The target was a bacterial polymerase nucleotidyl transferase domain-containing protein.

Target sequence: MAARAYLVVVEEYLEELERNNIPVQEAIIFGSYAKGSPKEESDIDIAIISGAFTGDRFEDRRRIVPLRRKIDSRLEPIPFRPEDFYKGGNLADEIKRTGKVIKGDLRT

Starting nanobody, numbered sequentially rather than by an antibody scheme: QLQLVESGGGLVQAGGSLRLSCTASGSTYAMGWFRQGPGKEREFVAYIGGSYGTTYYADSVKGRFTISRDNAKNTLYLQMNSLKSEDTAVYYCAAYLRGGGGEPVWGKGTRVTVSS

Modelled complex:
């Protein structure tokens, strides 16, 4: 990986979510950036686990995708309620297996 | 203009320890350490996050090196234990600023030589 730290833009995005009343319990980078094989135009896939989400992915993405505008347009956030993430499923299981944890908060 | 000054480099025997410091002239967000060994490209060593303090290490140093920072002193540290000859390199401090798009500001480097 070059000196350019995609981790920095992810952290800034998480702060923006919190400023917009979306507390982030866990955040996990997955996809090509987590595997270390991103191309220049690759999306930065980031799973956002928050109790503030409704569980309707369309509605939850409408709250969080626009917030990337001032940070980095490559960010591709995937919202999860905690119960939906830990219940599992193909995507959630892949994220747990291959992801890079940026923030972990199991309780509060 | 942000400036980074590394210190703490030197000659040390294999198995020894060394602590590098990097003092920033102003506020930083995330920070990291990189190194460039003889005849090699600059490579990642360690990263510490700006918001949550999450740390990442290159596999080659995991368990031996520890990154930390003291925000009150604007200082980044790298504690290097169980040093090996392959750790010989110029070590560079990197600082990332809010809104900088992940582009680092670099220090001038400090030389670490690990002898047998």
């Amino acid at each position: 990986m070059a000196a350019r730290a995609y981790l920095v833009v992810v952290e800034e995005y998480l702060e923006e979510l919190e400023r917009n009343n979306i507390p982030v319990q866990e955040a996990i980078i997955f996809g090509s950036y987590a595997k270390g094989s991103p191309k220049e135009e690759s999306d930065i896939d980031i799973a956002i686990i928050s109790g503030a989400f409704t569980g309707d992915r369309f509605e939850d993405r409408r709250r969080i995708v626009p917030l990337r505008r001032k940070i980095d347009s490559r960010l591709e956030p995937i919202p999860f309620r905690p119960e939906d993430f830990y219940k599992g499923g193909n995507l959630a299981d892949e994220i747990k297996r291959t992801g890079k944890v940026i923030k972990g908060d199991l309780r509060t | 203009q942000l400036q980074l000054v590394e210190s703490g480099g030197g000659l040390v025997q294999a198995g020894g320890s060394l602590r590098l410091s990097c003092t920033a002239s102003g506020s930083t967000y995330a920070m990291g350490w990189f190194r460039q060994g003889p005849g090699k490209e600059r490579e990642f060593v360690a990263y510490i996050g700006g918001s949550y303090g999450t740390t990442y290490y290159a596999d080659s140093v995991k368990g031996r090196f520890t990154i930390s920072r003291d925000n009150a002193k604007n200082t980044l540290y790298l504690q290097m234990n169980s040093l090996k000859s392959e750790d010989t390199a110029v070590y560079y401090c990197a600082a990332y600023l809010r809104g900088g798009g992940g582009e680092p500001v670099w220090g001038k480097g400090t030389r670490v030589t690990v002898s047998s």

All structures and binding outcomes here were predicted by computer, not measured.

For the G50R/R98K variant, predicted binding to the target deteriorated sharply. In the starting design, the backbone of binder Gly50 hydrogen-bonded to target Glu11, and binder Arg98 formed a salt bridge with target Glu15. The variant could not be placed reliably on the target. Lysine preserves the positive charge, so crowding by an arginine in place of glycine seemed the likelier cause, but neither change was tested alone.

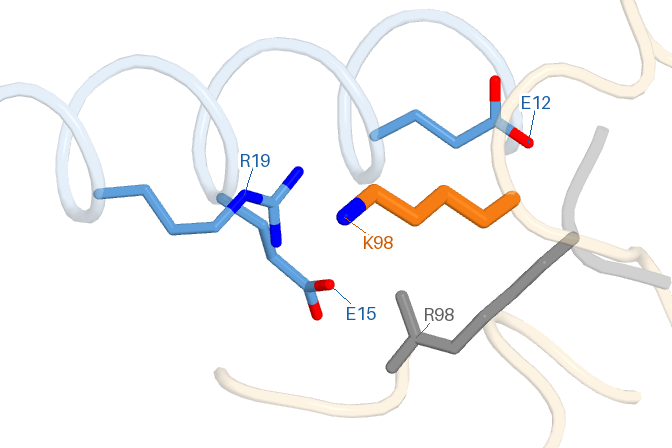
R98K is shown near target Glu12, Glu15 and Arg19, with the old side chain in gray, the new one in orange and target residues in blue. In every panel, a dashed line is a polar contact in that particular model; a bond that most other predictions lack is treated as absent in the text.

With Y29F in place, predicted binding stayed about level. Binder Tyr29 had rested against target Val8, Glu11, Glu12 and Glu15, and phenylalanine kept all but Glu12, while binder Tyr52 lost its backbone hydrogen bond to Glu11. The hydroxyl at position 29 apparently mattered little. The starting sequence remained the working design.

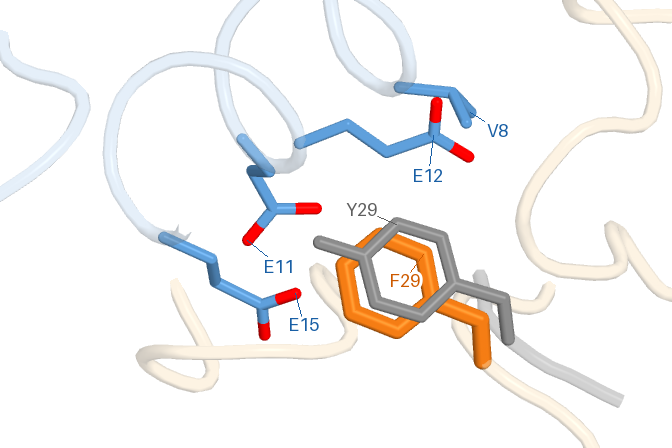
Y29F is shown with target Val8, Glu11, Glu12 and Glu15.

Set against the working design, the L97D variant was predicted to bind far less well. Binder Leu97 had only grazed target Glu12, yet aspartate left the complex without a dependable arrangement. A charge here may have unsettled the binder's own loop or been repelled by the nearby acidic surface.

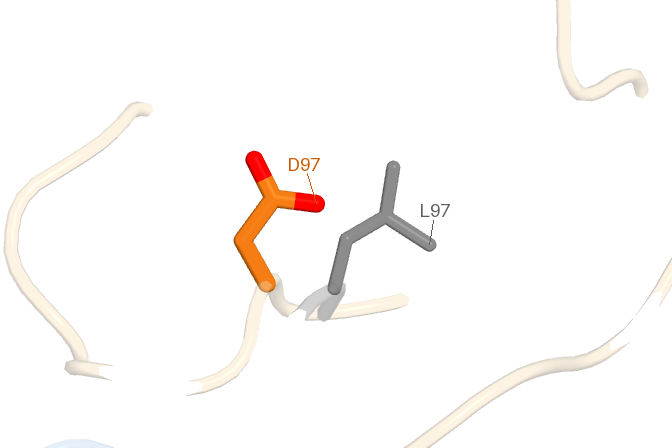
L97D is laid onto the earlier design's pose, with no target residue close enough to draw.

For Y56E/P104G, predicted binding improved, and this variant became the working design. Binder Tyr56 had lain against target Leu7, Lys100 and Ile102 and hydrogen-bonded to the Val101 backbone. Glu56 still touched Leu7 but formed salt bridges with target Arg4 and Lys100, suggesting that this basic patch suited an acid better than a ring. Binder Pro104 had brushed target Ala3, whereas Gly104 made no lasting contact, and binder Phe44 now met Ala3. This comparison alone could not divide the credit between the changes.

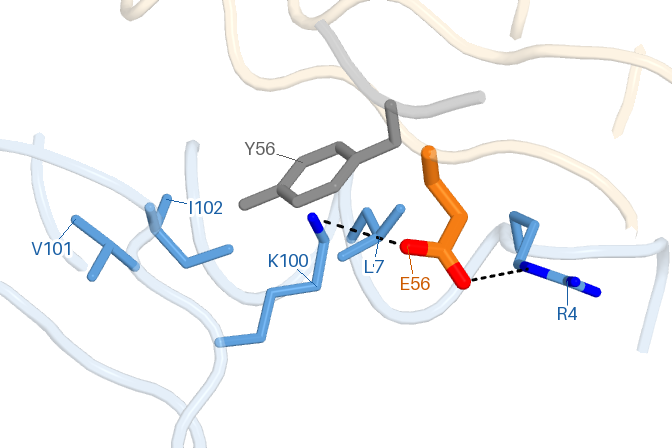
Y56E is shown with target Arg4, Leu7, Lys100, Val101 and Ile102.

With Y47I/T55W in place, computed binding fell. Binder Tyr47 had covered target Leu7 and Val8 and hydrogen-bonded to Glu11 and the Val8 backbone. Isoleucine, shorter and without a hydroxyl, only skimmed that helix. Binder Trp55 lost the backbone hydrogen bond that Thr55 had made to target Lys100 and scarcely reached Leu7. New contacts from binder Tyr29 and Thr54 evidently did not compensate.

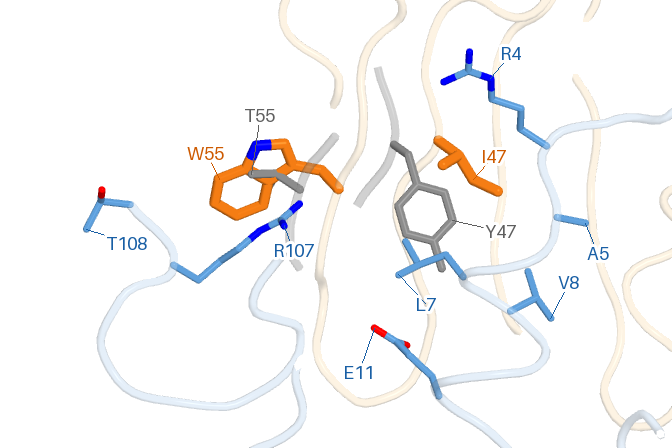
Y47I/T55W is shown with target residues including Arg4, Leu7, Val8 and Glu11.

Compared with the working design, A30V/G99E was far inferior in predicted binding. Binder Ala30 had lightly touched target Val8 and Glu11, and the backbone of binder Gly99 had hydrogen-bonded to target Glu12. No trustworthy complex emerged for the variant. Valine may have been too bulky, or the new glutamate may have repelled Glu12.

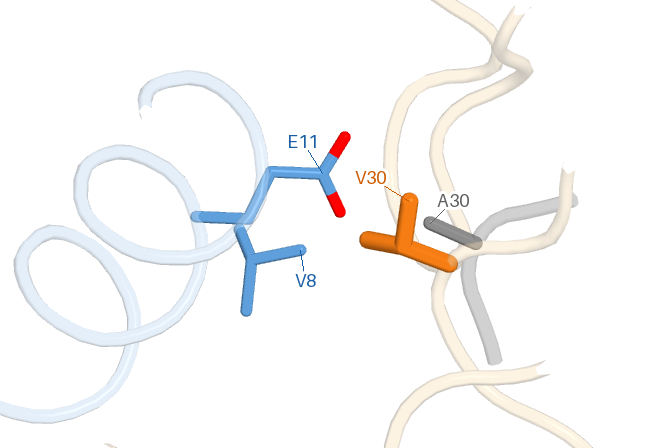
A30V is shown beside target Val8 and Glu11.

For S51R/E56Y, modelled binding deteriorated greatly. Binder Arg51 kept serine's backbone hydrogen bond to target Glu11 and replaced its hydrogen bond to Glu15 with salt bridges to Glu15 and Glu18. Binder Tyr56 recovered its original contacts but gave up the bridges to target Arg4 and Lys100. Arginine looked well matched to the acidic helix, but any benefit was apparently outweighed.

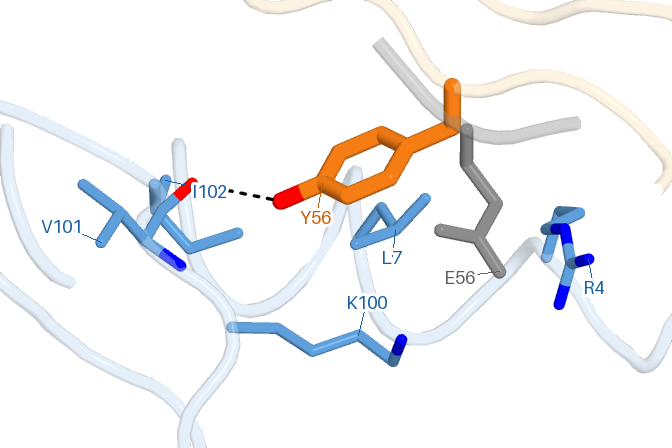
E56Y is shown among target Arg4, Leu7, Lys100, Val101 and Ile102.

With G53L/R98L in place, predicted binding fell steeply. Binder Gly53 had made only glancing contact with target Glu11, while Arg98 in the working design formed salt bridges with target Glu12 and Glu15. The variant had no reliable placement to inspect. Leucine could not have replaced those charge pairs, and at position 53 it might also have strained a turn that needed glycine's flexibility.

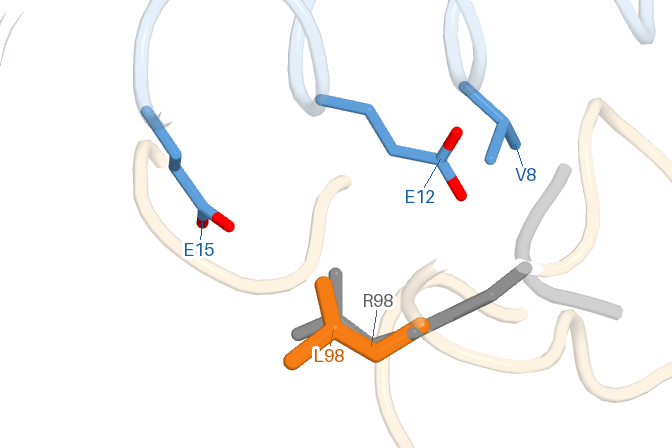
R98L is shown with target Val8, Glu12 and Glu15.

Set against the working design, G99Y/G100L was inferior in computed binding. Binder Tyr99 retained the backbone hydrogen bond to target Glu12 and added packing against Glu12 and Ile71. Binder Gly100 had brushed several target residues, including Ala5, Val8 and Val9, but Leu100 held no consistent contact. Despite the added packing, the loop may have fitted the helix better with small, flexible residues.

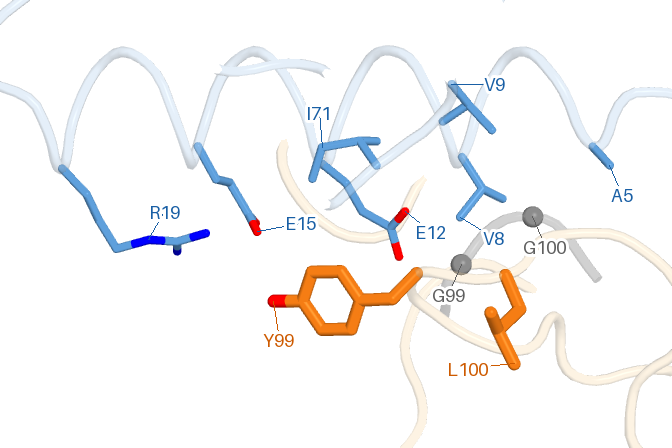
G99Y/G100L is shown with target residues including Ala5, Val8, Val9, Glu12 and Ile71.

For Y29W/L97D, predicted binding deteriorated severely. Binder Trp29 kept contact with target Val8 and Glu12 and reached Glu11, but lost the packing and hydrogen bond that Tyr29 made with Glu15 in the working design. Binder Asp97, like leucine, hardly touched target Val8. Because L97D had already been very damaging alone, the loss could not be pinned on tryptophan.

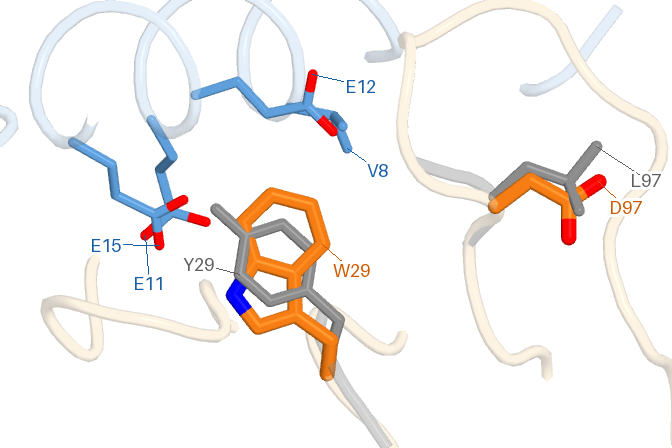
Y29W/L97D is shown with target Val8, Glu11, Glu12 and Glu15.

With R98N/G99R in place, expected binding dropped sharply. Binder Arg98 had paired with target Glu12 and Glu15, and binder Gly99 had offered its backbone to Glu12, but the variant's position on the target was uncertain. Moving the arginine along by one residue preserved the loop's net charge, which suggested that the exact placement of that charge, the glycine, or both mattered.

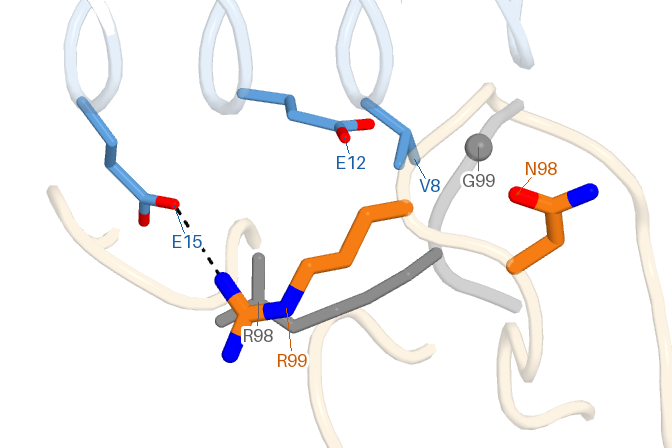
R98N/G99R is shown near target Val8, Glu12 and Glu15.

Against the working design, L97M was predicted to be far inferior. The binder residue merely exchanged a faint contact with target Val8 for one with Glu12. Elsewhere, binder Ser51 lost its backbone hydrogen bond to target Glu11, and binder Phe44 and Glu56 lost packing against target Ala3 and Arg4, respectively, while binder Arg42 and Trp106 reached target Met1. Such scattered effects from a mild change hinted that leucine helped set the binder's shape.

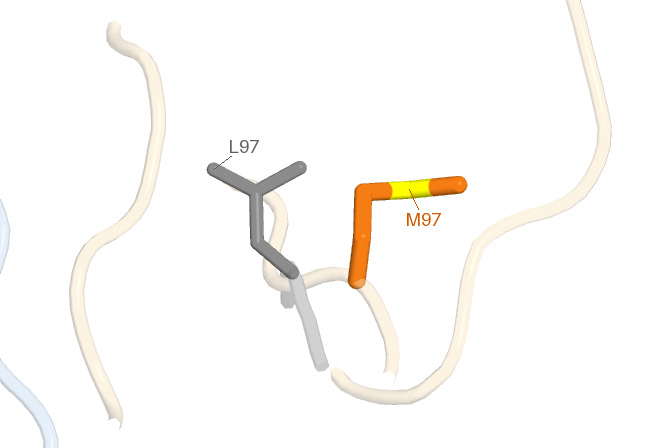
L97M is shown with no target residue near enough to draw.

For Y52F, modelled binding deteriorated. Binder Phe52 kept tyrosine's backbone hydrogen bond to target Glu11 and its packing against Glu11, Leu14 and Lys103, and it added Glu15. These local contacts did not explain the decline, although farther away binder Phe44 and Glu56 again lost their packing against target Ala3 and Arg4.

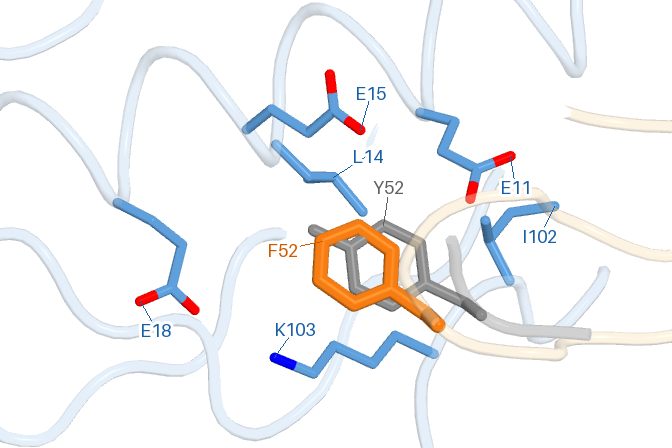
Y52F is shown with target residues including Glu11, Leu14, Glu15 and Lys103.

With E56Y alone in place, predicted binding fell a long way. Binder Tyr56 regained contact with target Ile102 and the Val101 backbone at the cost of the salt bridges to Arg4 and Lys100, and binder Tyr29 lost its hydrogen bond to target Glu15. Since binder Gly104 stayed, this variant isolated the value of Glu56, most plausibly its charge. It also showed that S51R was not needed to explain the earlier loss with S51R/E56Y.

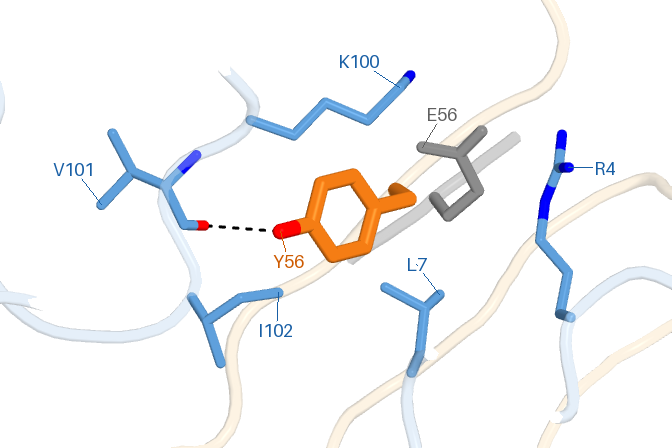
E56Y is shown with target Arg4, Leu7, Lys100, Val101 and Ile102.

Compared with the working design, T54V/G102S was inferior in predicted binding. Binder Thr54 had rested against target Ile102 and hydrogen-bonded to its backbone. Valine, similar in shape but lacking the hydroxyl, kept only the packing. Binder Gly102 had grazed target Ala2 and Ala5, and serine made similarly faint contacts with Ala3, Ala5, Val9 and Arg74. Elsewhere, binder Glu56 lost its salt bridge to target Arg4. The missing polar contacts may have caused the decline, though neither change was tested alone.

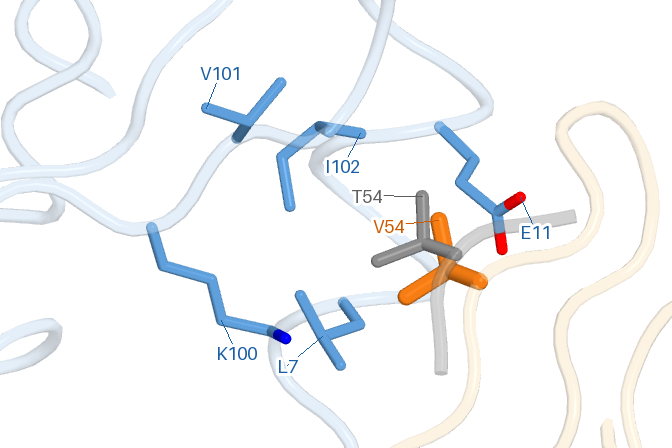
T54V is shown with target Leu7, Glu11, Lys100, Val101 and Ile102.

For L97W, computed binding deteriorated greatly. Binder Trp97 only skimmed target Val8, as leucine had, along with Glu12, while binder Tyr29 lost both its packing and its hydrogen bond to target Glu15. Acidic, flexible and aromatic replacements had now all fared badly, consistent with a structural role for leucine's particular shape.

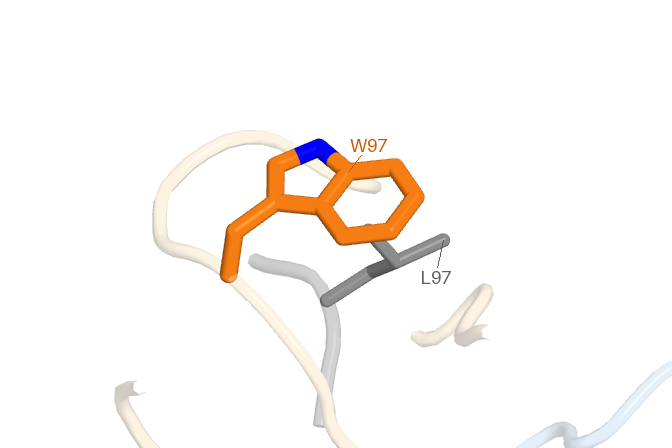
L97W is shown without target residues, none being close enough to draw.

With Y29N/Y96M in place, predicted binding fell drastically. Binder Tyr29 had spanned target Val8, Glu12 and Glu15, and binder Tyr96 had leaned on target Ala5 and Val8 while hydrogen-bonding to the Ala3 backbone. The variant yielded no convincing bound structure. Removing both rings probably stripped away much of the packing around Val8, though their separate contributions remained unknown.

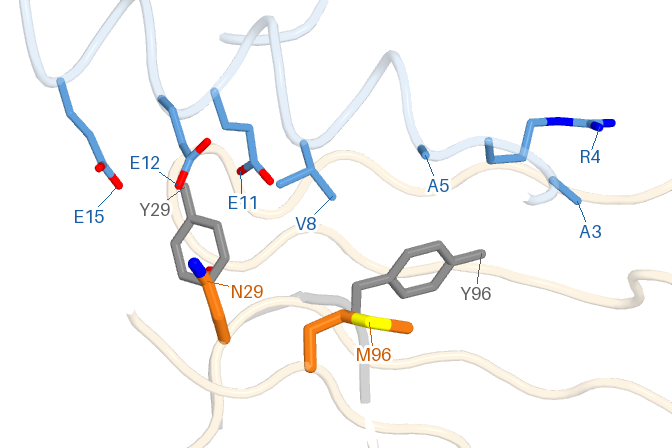
Y29N/Y96M is laid onto the earlier design's pose, with target residues including Ala3, Ala5, Val8, Glu12 and Glu15.

Set against the working design, E103P was superior in predicted binding, and the change was carried forward. Binder Glu103 had made only slight contact with target Ala2 and Ala3, whereas proline settled against Ala3. Binder Tyr96 also gained packing there, as binder Phe44 lost it. A compact nonpolar ring plausibly suited alanine better than a carboxylate did, and it may also have stiffened the loop.

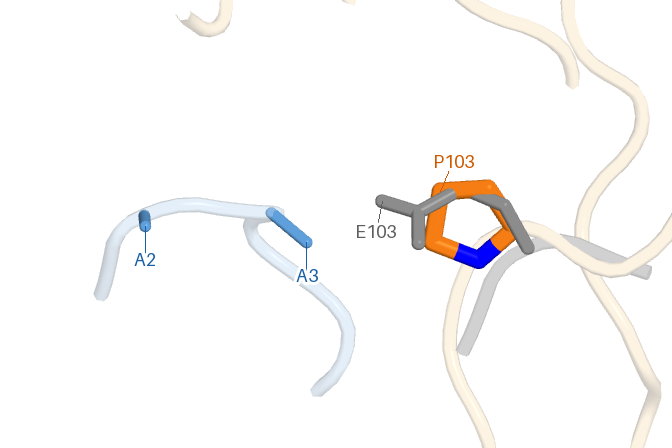
E103P is shown beside target Ala2 and Ala3.

The best design overall carried Y56E/E103P/P104G. It was predicted to bind far better than the starting nanobody, and its interface was modelled with confidence.

Final sequence: QLQLVESGGGLVQAGGSLRLSCTASGSTYAMGWFRQGPGKEREFVAYIGGSYGTTEYADSVKGRFTISRDNAKNTLYLQMNSLKSEDTAVYYCAAYLRGGGGPGVWGKGTRVTVSS

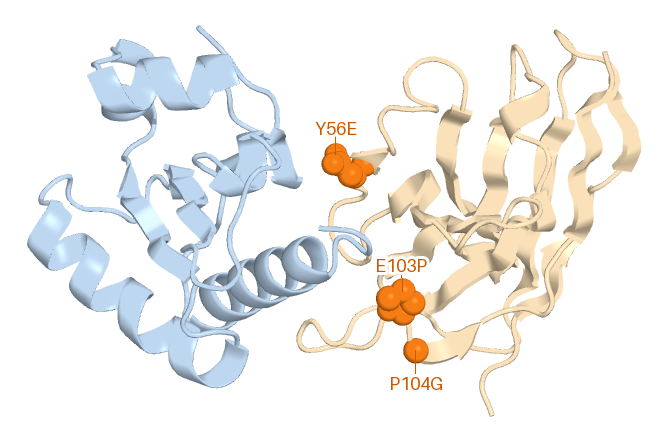
The whole final complex is shown with the target in pale blue, the binder in pale orange and the side chains that differ from the start as orange spheres.

Taken together, the predictions favored a binder that matched two oppositely charged patches and covered the nonpolar surface between them. The clearest preference was for glutamate at binder position 56, facing target Arg4 and Lys100. Arginine at binder position 98 complemented target Glu12 and Glu15, although it was only ever replaced alongside another change. Aromatic rings at binder positions 29, 47 and 96 surrounded target Val8, with Tyr47 also covering Leu7. Phenylalanine was tolerated at 29, whereas tyrosine was preferred at 52, beside target Leu14 and Lys103. Target Ala3 favored nonpolar company, supplied by binder Pro103 along with Phe34 and Tyr96.

The favored designs also kept hydrogen bonds from the backbone of binder residues 50 to 52 to target Glu11, from binder Gly99 to target Glu12, and from binder Thr54 to the target strand at Ile102. Variants that put larger residues in place of binder glycines 50, 53, 99, 100 or 102 all lost predicted binding, though each carried two changes. Above all, the predictions argued against giving up the acid at position 56 or replacing Leu97, which hardly met the target yet tolerated none of the substitutions tried.